# A nanobody against probable cold shock protein A

Target sequence: MAQGTVKWFNAEKGFGFIAPEDGSADVFVHYSEIQGNGFRTLEENQRVEFEVGEGAKGPQAQQVHAL

Starting nanobody, numbered sequentially along its chain: QVQLVESGGGLVQAGDSLRLACAASGITDRRTIMGWFRQAPGKEREYIARISNSDGSTYYADSVKGRYTISRDNAKNTAYLQMNSLKPEDTANYYCAALVLSRRGSGRRNPTYWGQGTQVTVSS

Computed backbone of the complex, before any changes:
């Protein structure tokens, strides 16, 4: 599991980007990968835990948990 | 102050339809996503549907897709959940929720507000 900070997330469109804490490239996140019991959204600057996997358009975050 | 009031719950038989309404106050001219969640006894709360007031986009959980339809009347600040082909498994307390969106880059949180719930009981 990697950790990072949400750079931005568009709740209406259901996607955004995570900035990994190790300084690597920003990682795309789709709402379908967000875990928890709410609207499946993230907030700017929220810390998250995630895995990096392959998506349809390259690497994307998977199993995203808000910390 | 944002307040959400659900209505339309009740006791119905399997195969029946029911329409829930969620009236919101305090959200005029604010960007919102309104949605429905449900919680059956002994189970975790399930996110079942939502609608955005800006582009009308929707989401449905697989458990209700094809049977439930969410809609919104923006003039009345009201969301509706049309539930068709109800099954005993749909028995739950149904909660309306609203996510009020802050401007991107503002640093402000996107608060979620919850209704008190309305009971739907589907007998076989």
């Amino acid at each position: 599991m990697a950790q990072g900070t949400v750079k931005w997330f568009n709740a209406e469109k259901g996607f955004g980007f995570i900035a990994p804490e190790d300084g690597s490239a920003d990682v795309f996140v789709h709402y379908s990968e967000i875990q928890g019991n709410g609207f499946r959204t993230l907030e700017e600057n929220q810390r998250v835990e995630f895995e990096v996997g392959e998506g349809a358009k390259g690497p994307q975050a998977q199993q995203v948990h808000a910390l | 102050q944002v307040q959400l009031v659900e209505s339309g719950g009740g006791l119905v038989q399997a195969g029946d339809s029911l329409r829930l309404a969620c009236a919101a106050s305090g959200i005029t001219d604010r960007r919102t996503i309104m949605g429905w969640f449900r919680q059956a006894p002994g189970k975790e709360r399930e996110y079942i549907a939502r609608i955005s007031n800006s582009d009308g986009s929707t989401y449905y959980a697989d458990s209700v897709k094809g049977r439930y339809t969410i809609s919104r009347d923006n003039a009345k600040n009201t969301a509706y959940l049309q539930m068709n082909s109800l099954k005993p498994e749909d028995t739950a307390n149904y909660y309306c929720a609203a996510l009020v969106l802050s401007r991107r880059g503002s640093g402000r949180r996107n608060p979620t507000y919850w209704g008190q719930g309305t009971q739907v009981t589907v007998s076989s």

All structures and outcomes described here are computed predictions, and none is an experimental measurement.

## 1. L101S/S106A

The starting nanobody is the first reference. In its third binding loop, CDR3, Leu101 rests against target Glu12, and Ser106 grazes target Glu44. After L101S/S106A, the binder is predicted to bind more loosely, and the reference stays.

The mutant cannot be placed reliably on the target. Serine may be too small and polar to replace leucine's packing, though the effects of the two mutations cannot be separated.

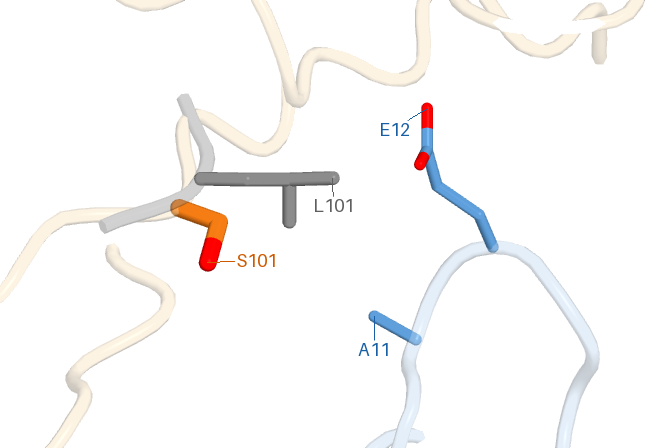
L101S beside target Ala11 and Glu12, with the old side chain in gray, the new one in orange and target residues in blue. Each close-up shows one of several predicted models, with close polar atoms joined by dashes; the discussion ignores those that don't recur across predictions.

## 2. R50W/G105R

Arg50 in the binder's CDR2 lies against target Phe39, while Gly105 in CDR3 hydrogen-bonds through its backbone to target Glu44. The complex with the binder bearing R50W/G105R is expected to be looser than the reference complex, so the pair is dropped.

Trp50 contacts target Glu12 and Phe39, but Arg105 finds no lasting partner. Binder Ser52 and Tyr59 gain contacts around target Glu12, while binder Tyr47 loses Phe39. The missing backbone bond at 105 is a plausible cost, and tryptophan's bulk may add to it.

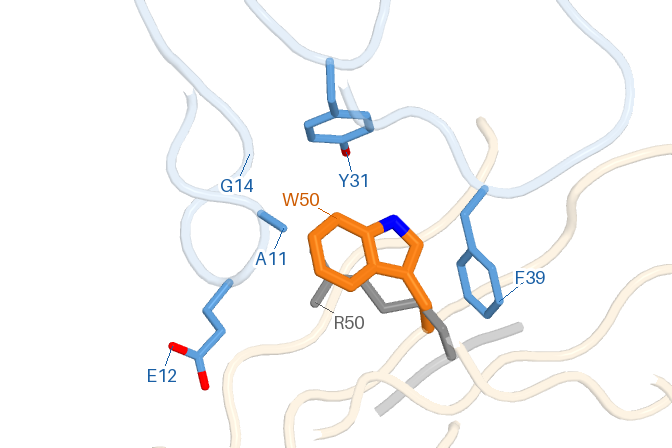
R50W among target Ala11, Glu12, Gly14, Tyr31 and Phe39.

## 3. R50K/S57V

Binder Arg50, next to target Phe39, now changes together with Ser57, which only skims target Glu12. What R50K/S57V does, in the prediction, is leave binding about as it was. The reference is retained.

Lys50 hydrogen-bonds to the backbone of target Glu12 in place of the Phe39 contact, and binder Ser52 exchanges its hydrogen bond to Glu12 for simple packing. Gains and losses appear to cancel.

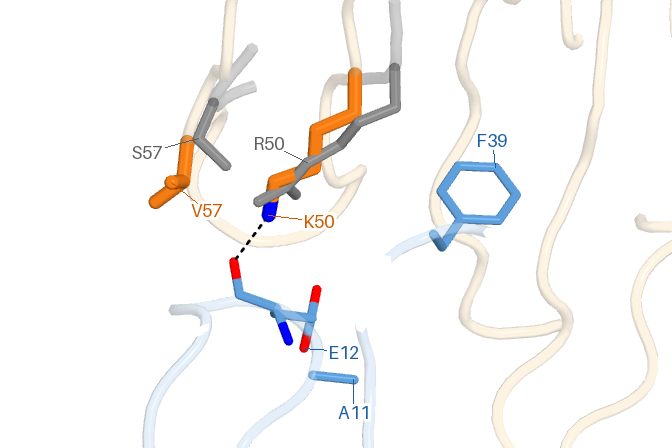
R50K and S57V with target Ala11, Glu12 and Phe39.

## 4. S57G/R104V

Binder Ser57 makes slight contact with target Glu12, as binder Arg104 does with target Trp8 and Glu44. The binder with S57G/R104V is predicted to roughly match the reference, which remains in place.

Neither new residue keeps a steady hold on the target. Since a hydroxyl and a positive charge disappear without evident cost, both original side chains are probably peripheral.

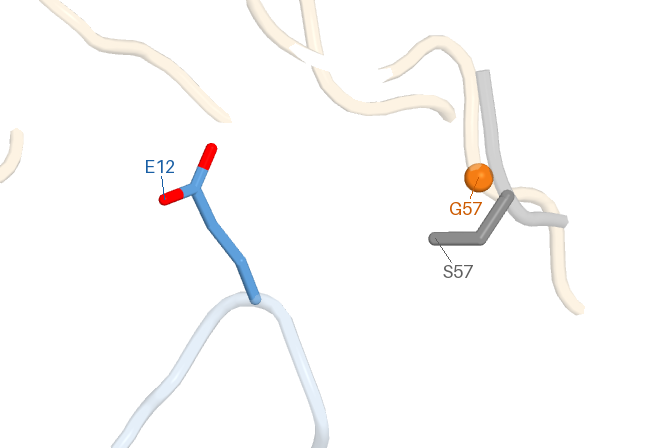
S57G near target Glu12.

## 5. L101F/T112D

In the binder's CDR3, Leu101 leans on target Glu12 and Thr112 on target Phe39. After L101F/T112D, the binder is expected to hold the target more loosely, and neither mutation is kept.

No dependable bound structure emerges. Aspartate would bring a strongly hydrated charge up to a nonpolar ring, and phenylalanine may fit poorly in leucine's space. Either could account for the result.

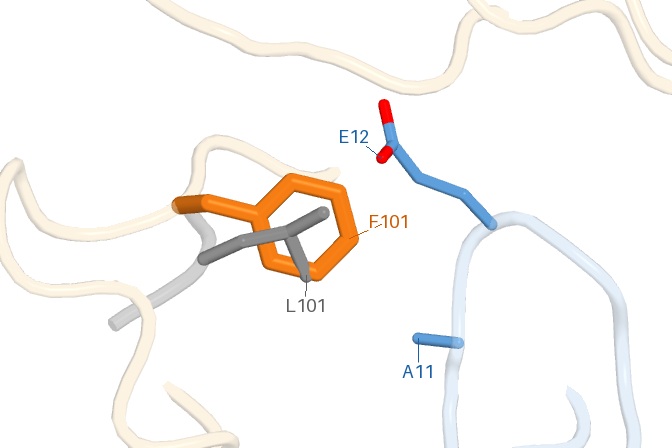
L101F beside target Ala11 and Glu12.

## 6. S52Y/S54E

Ser52 and Ser54 of the binder's CDR2 both hydrogen-bond to target Glu12. The modelled complex bearing S52Y/S54E is looser than that of the reference, and the mutant is set aside.

Its position on the target is uncertain, so any explanation rests on chemistry. Tyrosine carries its hydroxyl much farther from the backbone than serine does, and a glutamate at 54 would probably repel target Glu12.

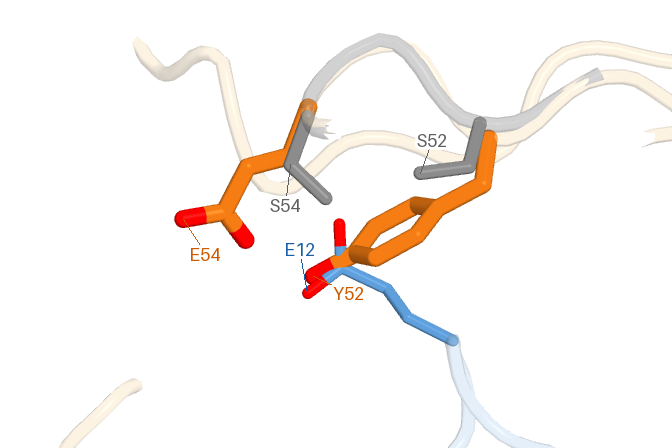
S52Y and S54E near target Glu12, with the mutant superimposed on the reference pose.

## 7. R50Y/A98V

Binder Arg50 sits against target Phe39, a ring that binder Ala98 only brushes. The computed effect of R50Y/A98V is to leave binding essentially unchanged, and the reference stands.

The binder shifts on the target. Tyr50 touches target Ala11 and Phe39 and hydrogen-bonds to the Ala11 backbone. Further bonds join binder Glu44 to target Asn37 and binder Tyr59 to the backbone of target Glu12. However, binder Ile33 loses Ala11 and Glu12, and binder Tyr47 loses Phe39. The rearrangement seems to trade one set of contacts for another of similar worth.

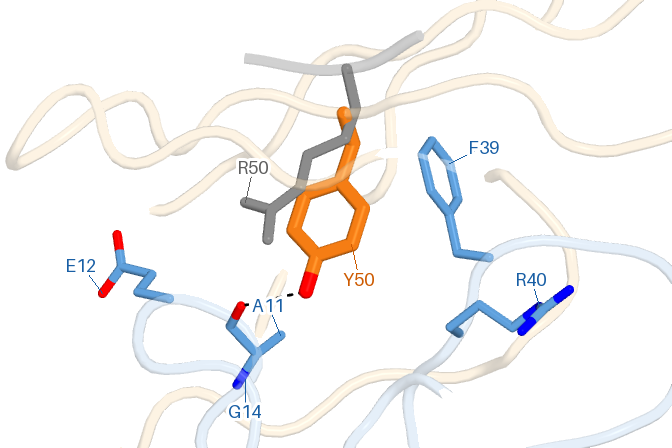
R50Y among target Ala11, Glu12, Gly14, Phe39 and Arg40.

## 8. A97P/G105R

Binder Ala97 contacts target Phe39, and the backbone of binder Gly105 bonds to target Glu44. The binder with A97P/G105R is predicted to underperform the reference and is not carried forward.

There is no reliable pose to inspect. Proline restricts the backbone and removes an amide hydrogen, while replacing glycine narrows the angles a chain can adopt, so either mutation may distort CDR3.

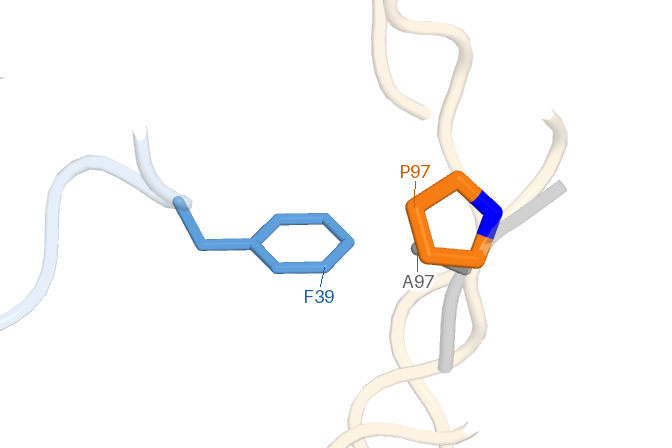
A97P next to target Phe39.

## 9. S54R/D55I

In the binder's CDR2, Ser54 hydrogen-bonds to target Glu12, and Asp55 forms a salt bridge with target Lys13. After S54R/D55I, the binder is predicted to bind more tightly, and this mutant becomes the reference.

Arg54 lies along target Glu12 and forms a salt bridge with it, while Ile55 gives up Lys13 to rest on the same glutamate. Binder Arg50 and Leu101 gain contacts with target Ala11, although binder Ile33 loses Glu12. Pairing the glutamate's charge while covering its nonpolar stem probably outweighs the lost bridge, but neither mutation can be credited alone.

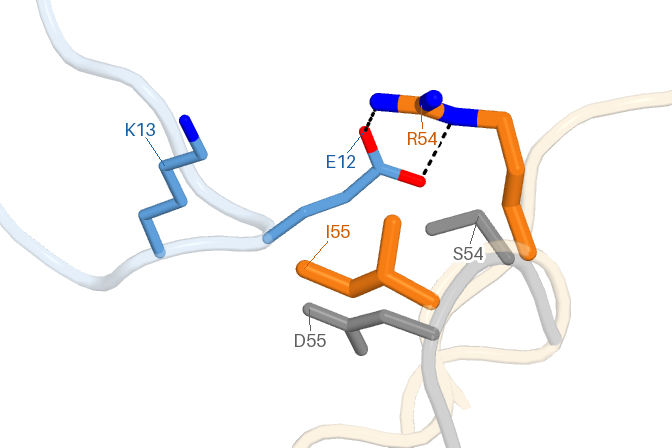
S54R and D55I with target Glu12 and Lys13.

## 10. A98L/R109L

In the new reference, binder Ala98 grazes target Phe39, and binder Arg109 lies against target Glu43 in a salt bridge. The complex formed with the A98L/R109L binder is expected to be looser than the reference complex, so both mutations are discarded.

Leu98 still only skims Phe39, and Leu109 makes faint contact with target Gly38, Phe39 and Thr41. The backbone bonds from binder Gly105 to target Glu44 and from binder Asn110 to target Glu43 vanish. This suggests that the arginine helps hold a whole stretch of CDR3 against the acidic pair.

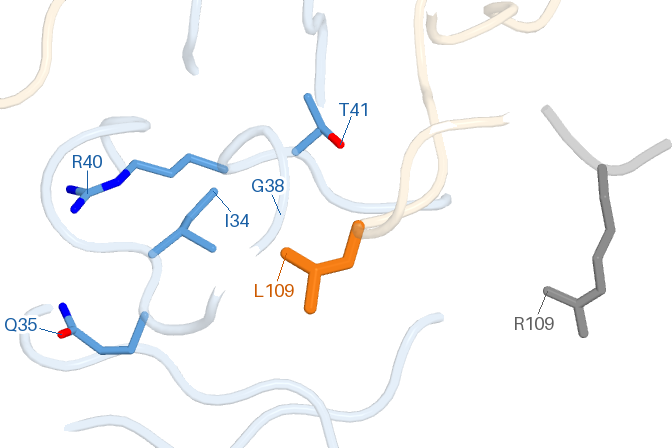
R109L with target Ile34, Gln35, Gly38, Arg40 and Thr41, the reference binder superimposed on the mutant's pose.

## 11. S52E/R54S

Binder Ser52 and Arg54 both touch target Glu12, the arginine also pairing with its charge. What S52E/R54S does is sharply reduce predicted binding. The reference is unchanged.

Glu52 puts a negative charge close to target Glu12, Ser54 scarcely reaches it, and binder Ile55 loses its contact there. Replacing attraction with repulsion likely explains the size of the loss, in keeping with mutant 6, which also brings an acid to this site.

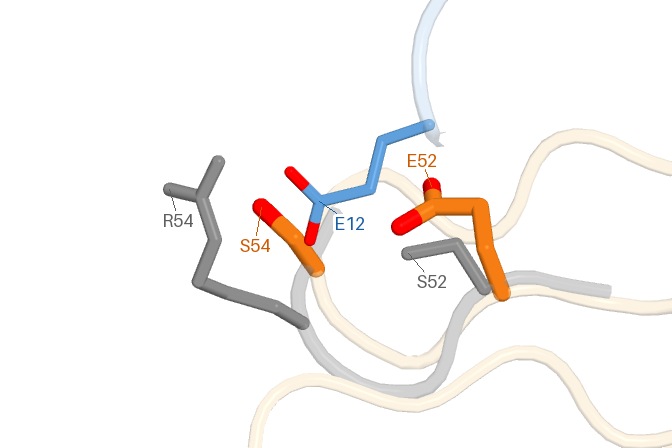
S52E and R54S around target Glu12.

## 12. T32V/Y59D

Thr32 in the binder's CDR1 has no persistent target contact, whereas Tyr59 in CDR2 rests on target Tyr31. The binder with T32V/Y59D is predicted to outbind the reference and replaces it.

Asp59 keeps the contact with target Tyr31, adds a hydrogen bond to it and forms a salt bridge with target Arg40. A carboxylate suits this spot, where a hydrogen-bond donor adjoins a positive charge. These contacts offer a likely explanation, although Val32, still without a target partner, could contribute through loop shape.

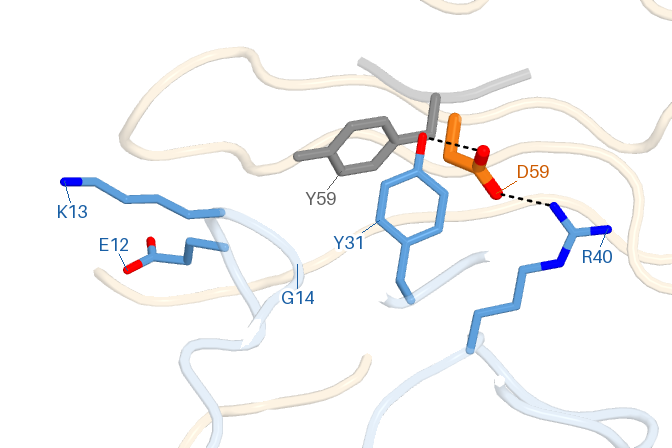
Y59D with target Glu12, Lys13, Gly14, Tyr31 and Arg40.

## 13. I33K/L101N

Binder Ile33 lies against target Ala11 and Phe39, and binder Leu101 against target Ala11 and Glu12. After I33K/L101N, the binder is expected to bind far more loosely, and the mutant is dropped.

No trustworthy bound arrangement is found. Both mutations put polar groups where hydrocarbon side chains cover the target, so the likely cost is lost nonpolar packing together with the penalty of stripping water from lysine and asparagine.

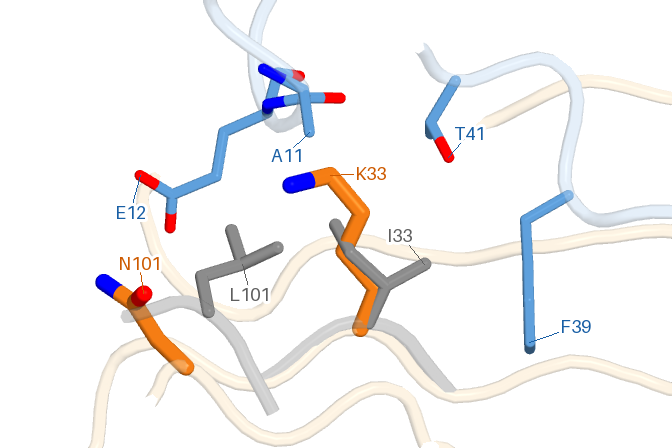
I33K and L101N with target Ala11, Glu12, Phe39 and Thr41, the mutant superimposed on the reference pose.

## 14. R50S/S102A

Binder Arg50 touches target Phe39 and hydrogen-bonds to the backbone of target Ala11, while binder Ser102 has no regular partner on the target. The modelled complex bearing R50S/S102A is tighter than that of the reference, and both mutations are carried forward.

Ser50 still meets Phe39 but lacks the Ala11 bond, Ala102 makes no steady contact, and binder Ser52 loses its hydrogen bond to target Glu12. The contacts do not explain the gain. One possibility is that a small neutral residue is easier to bury beside Phe39 than a charged one.

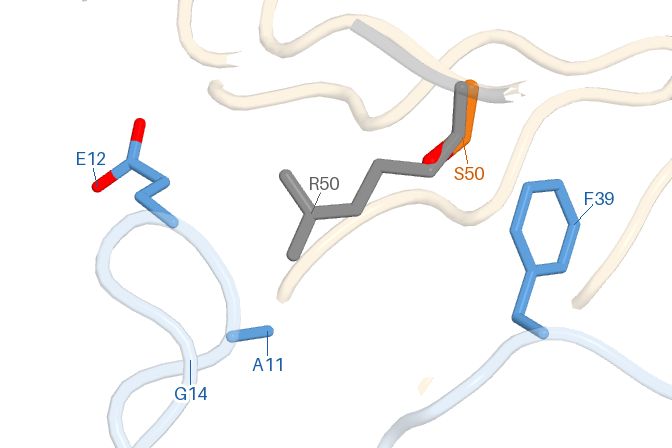
R50S among target Ala11, Glu12, Gly14 and Phe39.

## 15. I33R/G105T

Binder Ile33 now contacts target Ala11, Glu12 and Phe39, and binder Gly105 retains its backbone bond to target Glu44. The computed effect of I33R/G105T is to reduce binding greatly, so the reference stays.

Arg33 still reaches Phe39 and bonds to the Glu12 backbone, but forms no salt bridge and no longer covers Ala11. Thr105 loses Glu44. As in mutant 13, a charge at 33 probably suits the nonpolar patch poorly, and as in mutants 2 and 8, removing Gly105 may carry its own cost.

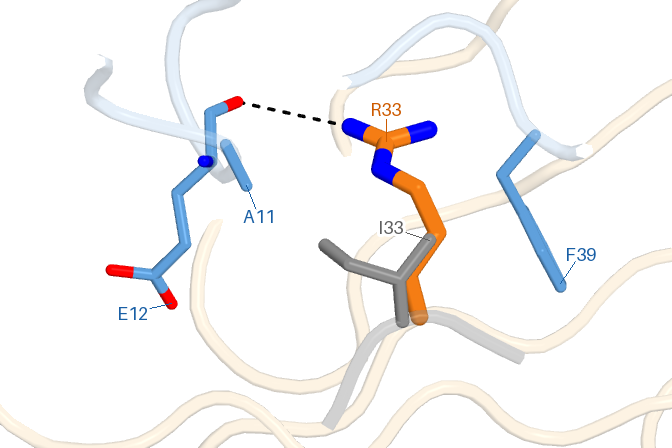
I33R with target Ala11, Glu12 and Phe39.

## 16. R104P/T112V

Binder Arg104 brushes target Glu44, and binder Thr112 sits against target Phe39. The binder with R104P/T112V is predicted to be about level with the reference, which is retained.

Pro104 and Val112 make the same contacts as the residues they replace. Valine has nearly the shape of threonine, suggesting that position 112 contributes through packing and has little need of a hydroxyl.

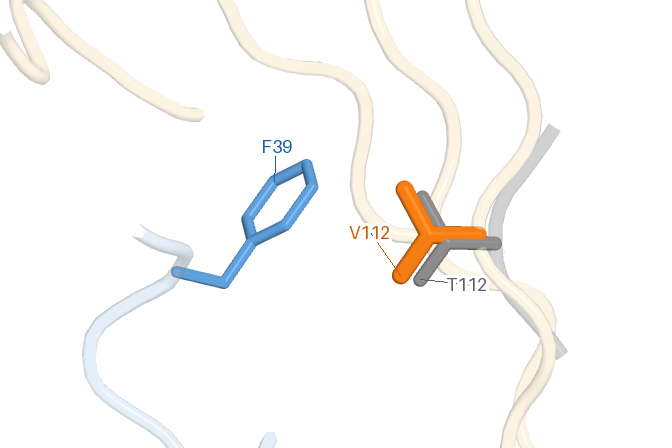
T112V next to target Phe39.

## The final design

The best design overall is mutant 14, which carries T32V/R50S/S54R/D55I/Y59D/S102A relative to the start. It is predicted to bind far better than the starting nanobody, and its interface is modelled with confidence.

Final sequence: QVQLVESGGGLVQAGDSLRLACAASGITDRRVIMGWFRQAPGKEREYIASISNRIGSTDYADSVKGRYTISRDNAKNTAYLQMNSLKPEDTANYYCAALVLARRGSGRRNPTYWGQGTQVTVSS

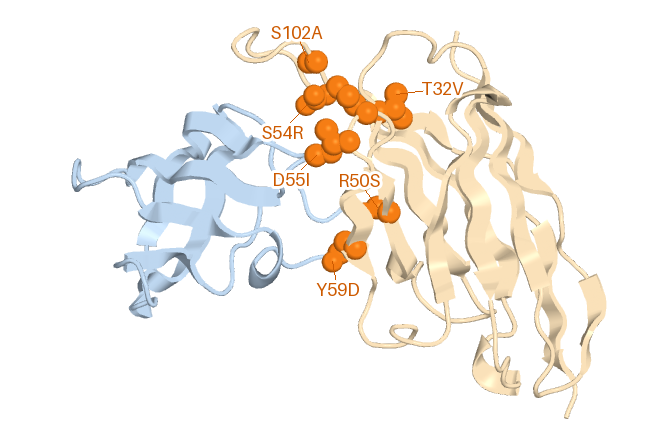
The whole final complex, with the target in pale blue, the binder in pale orange and side chains that differ from the start as orange spheres.

## What this target wants from a binder

The predictions favor uncharged packing around target Phe39, supplied by binder Ile33, Phe37, Ser50, Ala97, Leu99 and Thr112, with Leu101 covering target Ala11 and Glu12. Valine is tolerated at 112, and position 50 accepts several side chains, with serine in the best design. Mutants bearing a positive charge at 33, proline at 97, aspartate at 112 or any tested replacement of Leu101 fare worse.

Around this core, the predictions favor locally matched charges. Target Glu12 is met by binder Arg31 and Arg54, with nonpolar Ile55 alongside, and acids at binder positions 52 and 54 are disfavored. An acid does suit position 59, opposite target Tyr31 and Arg40.

At target Glu43 and Glu44, the favored designs keep binder Arg109 and the backbone bonds of Gly105 and Asn110, whereas binder positions 57 and 104 appear freer to vary. Because every mutant changes two residues, each preference for a single position remains an inference.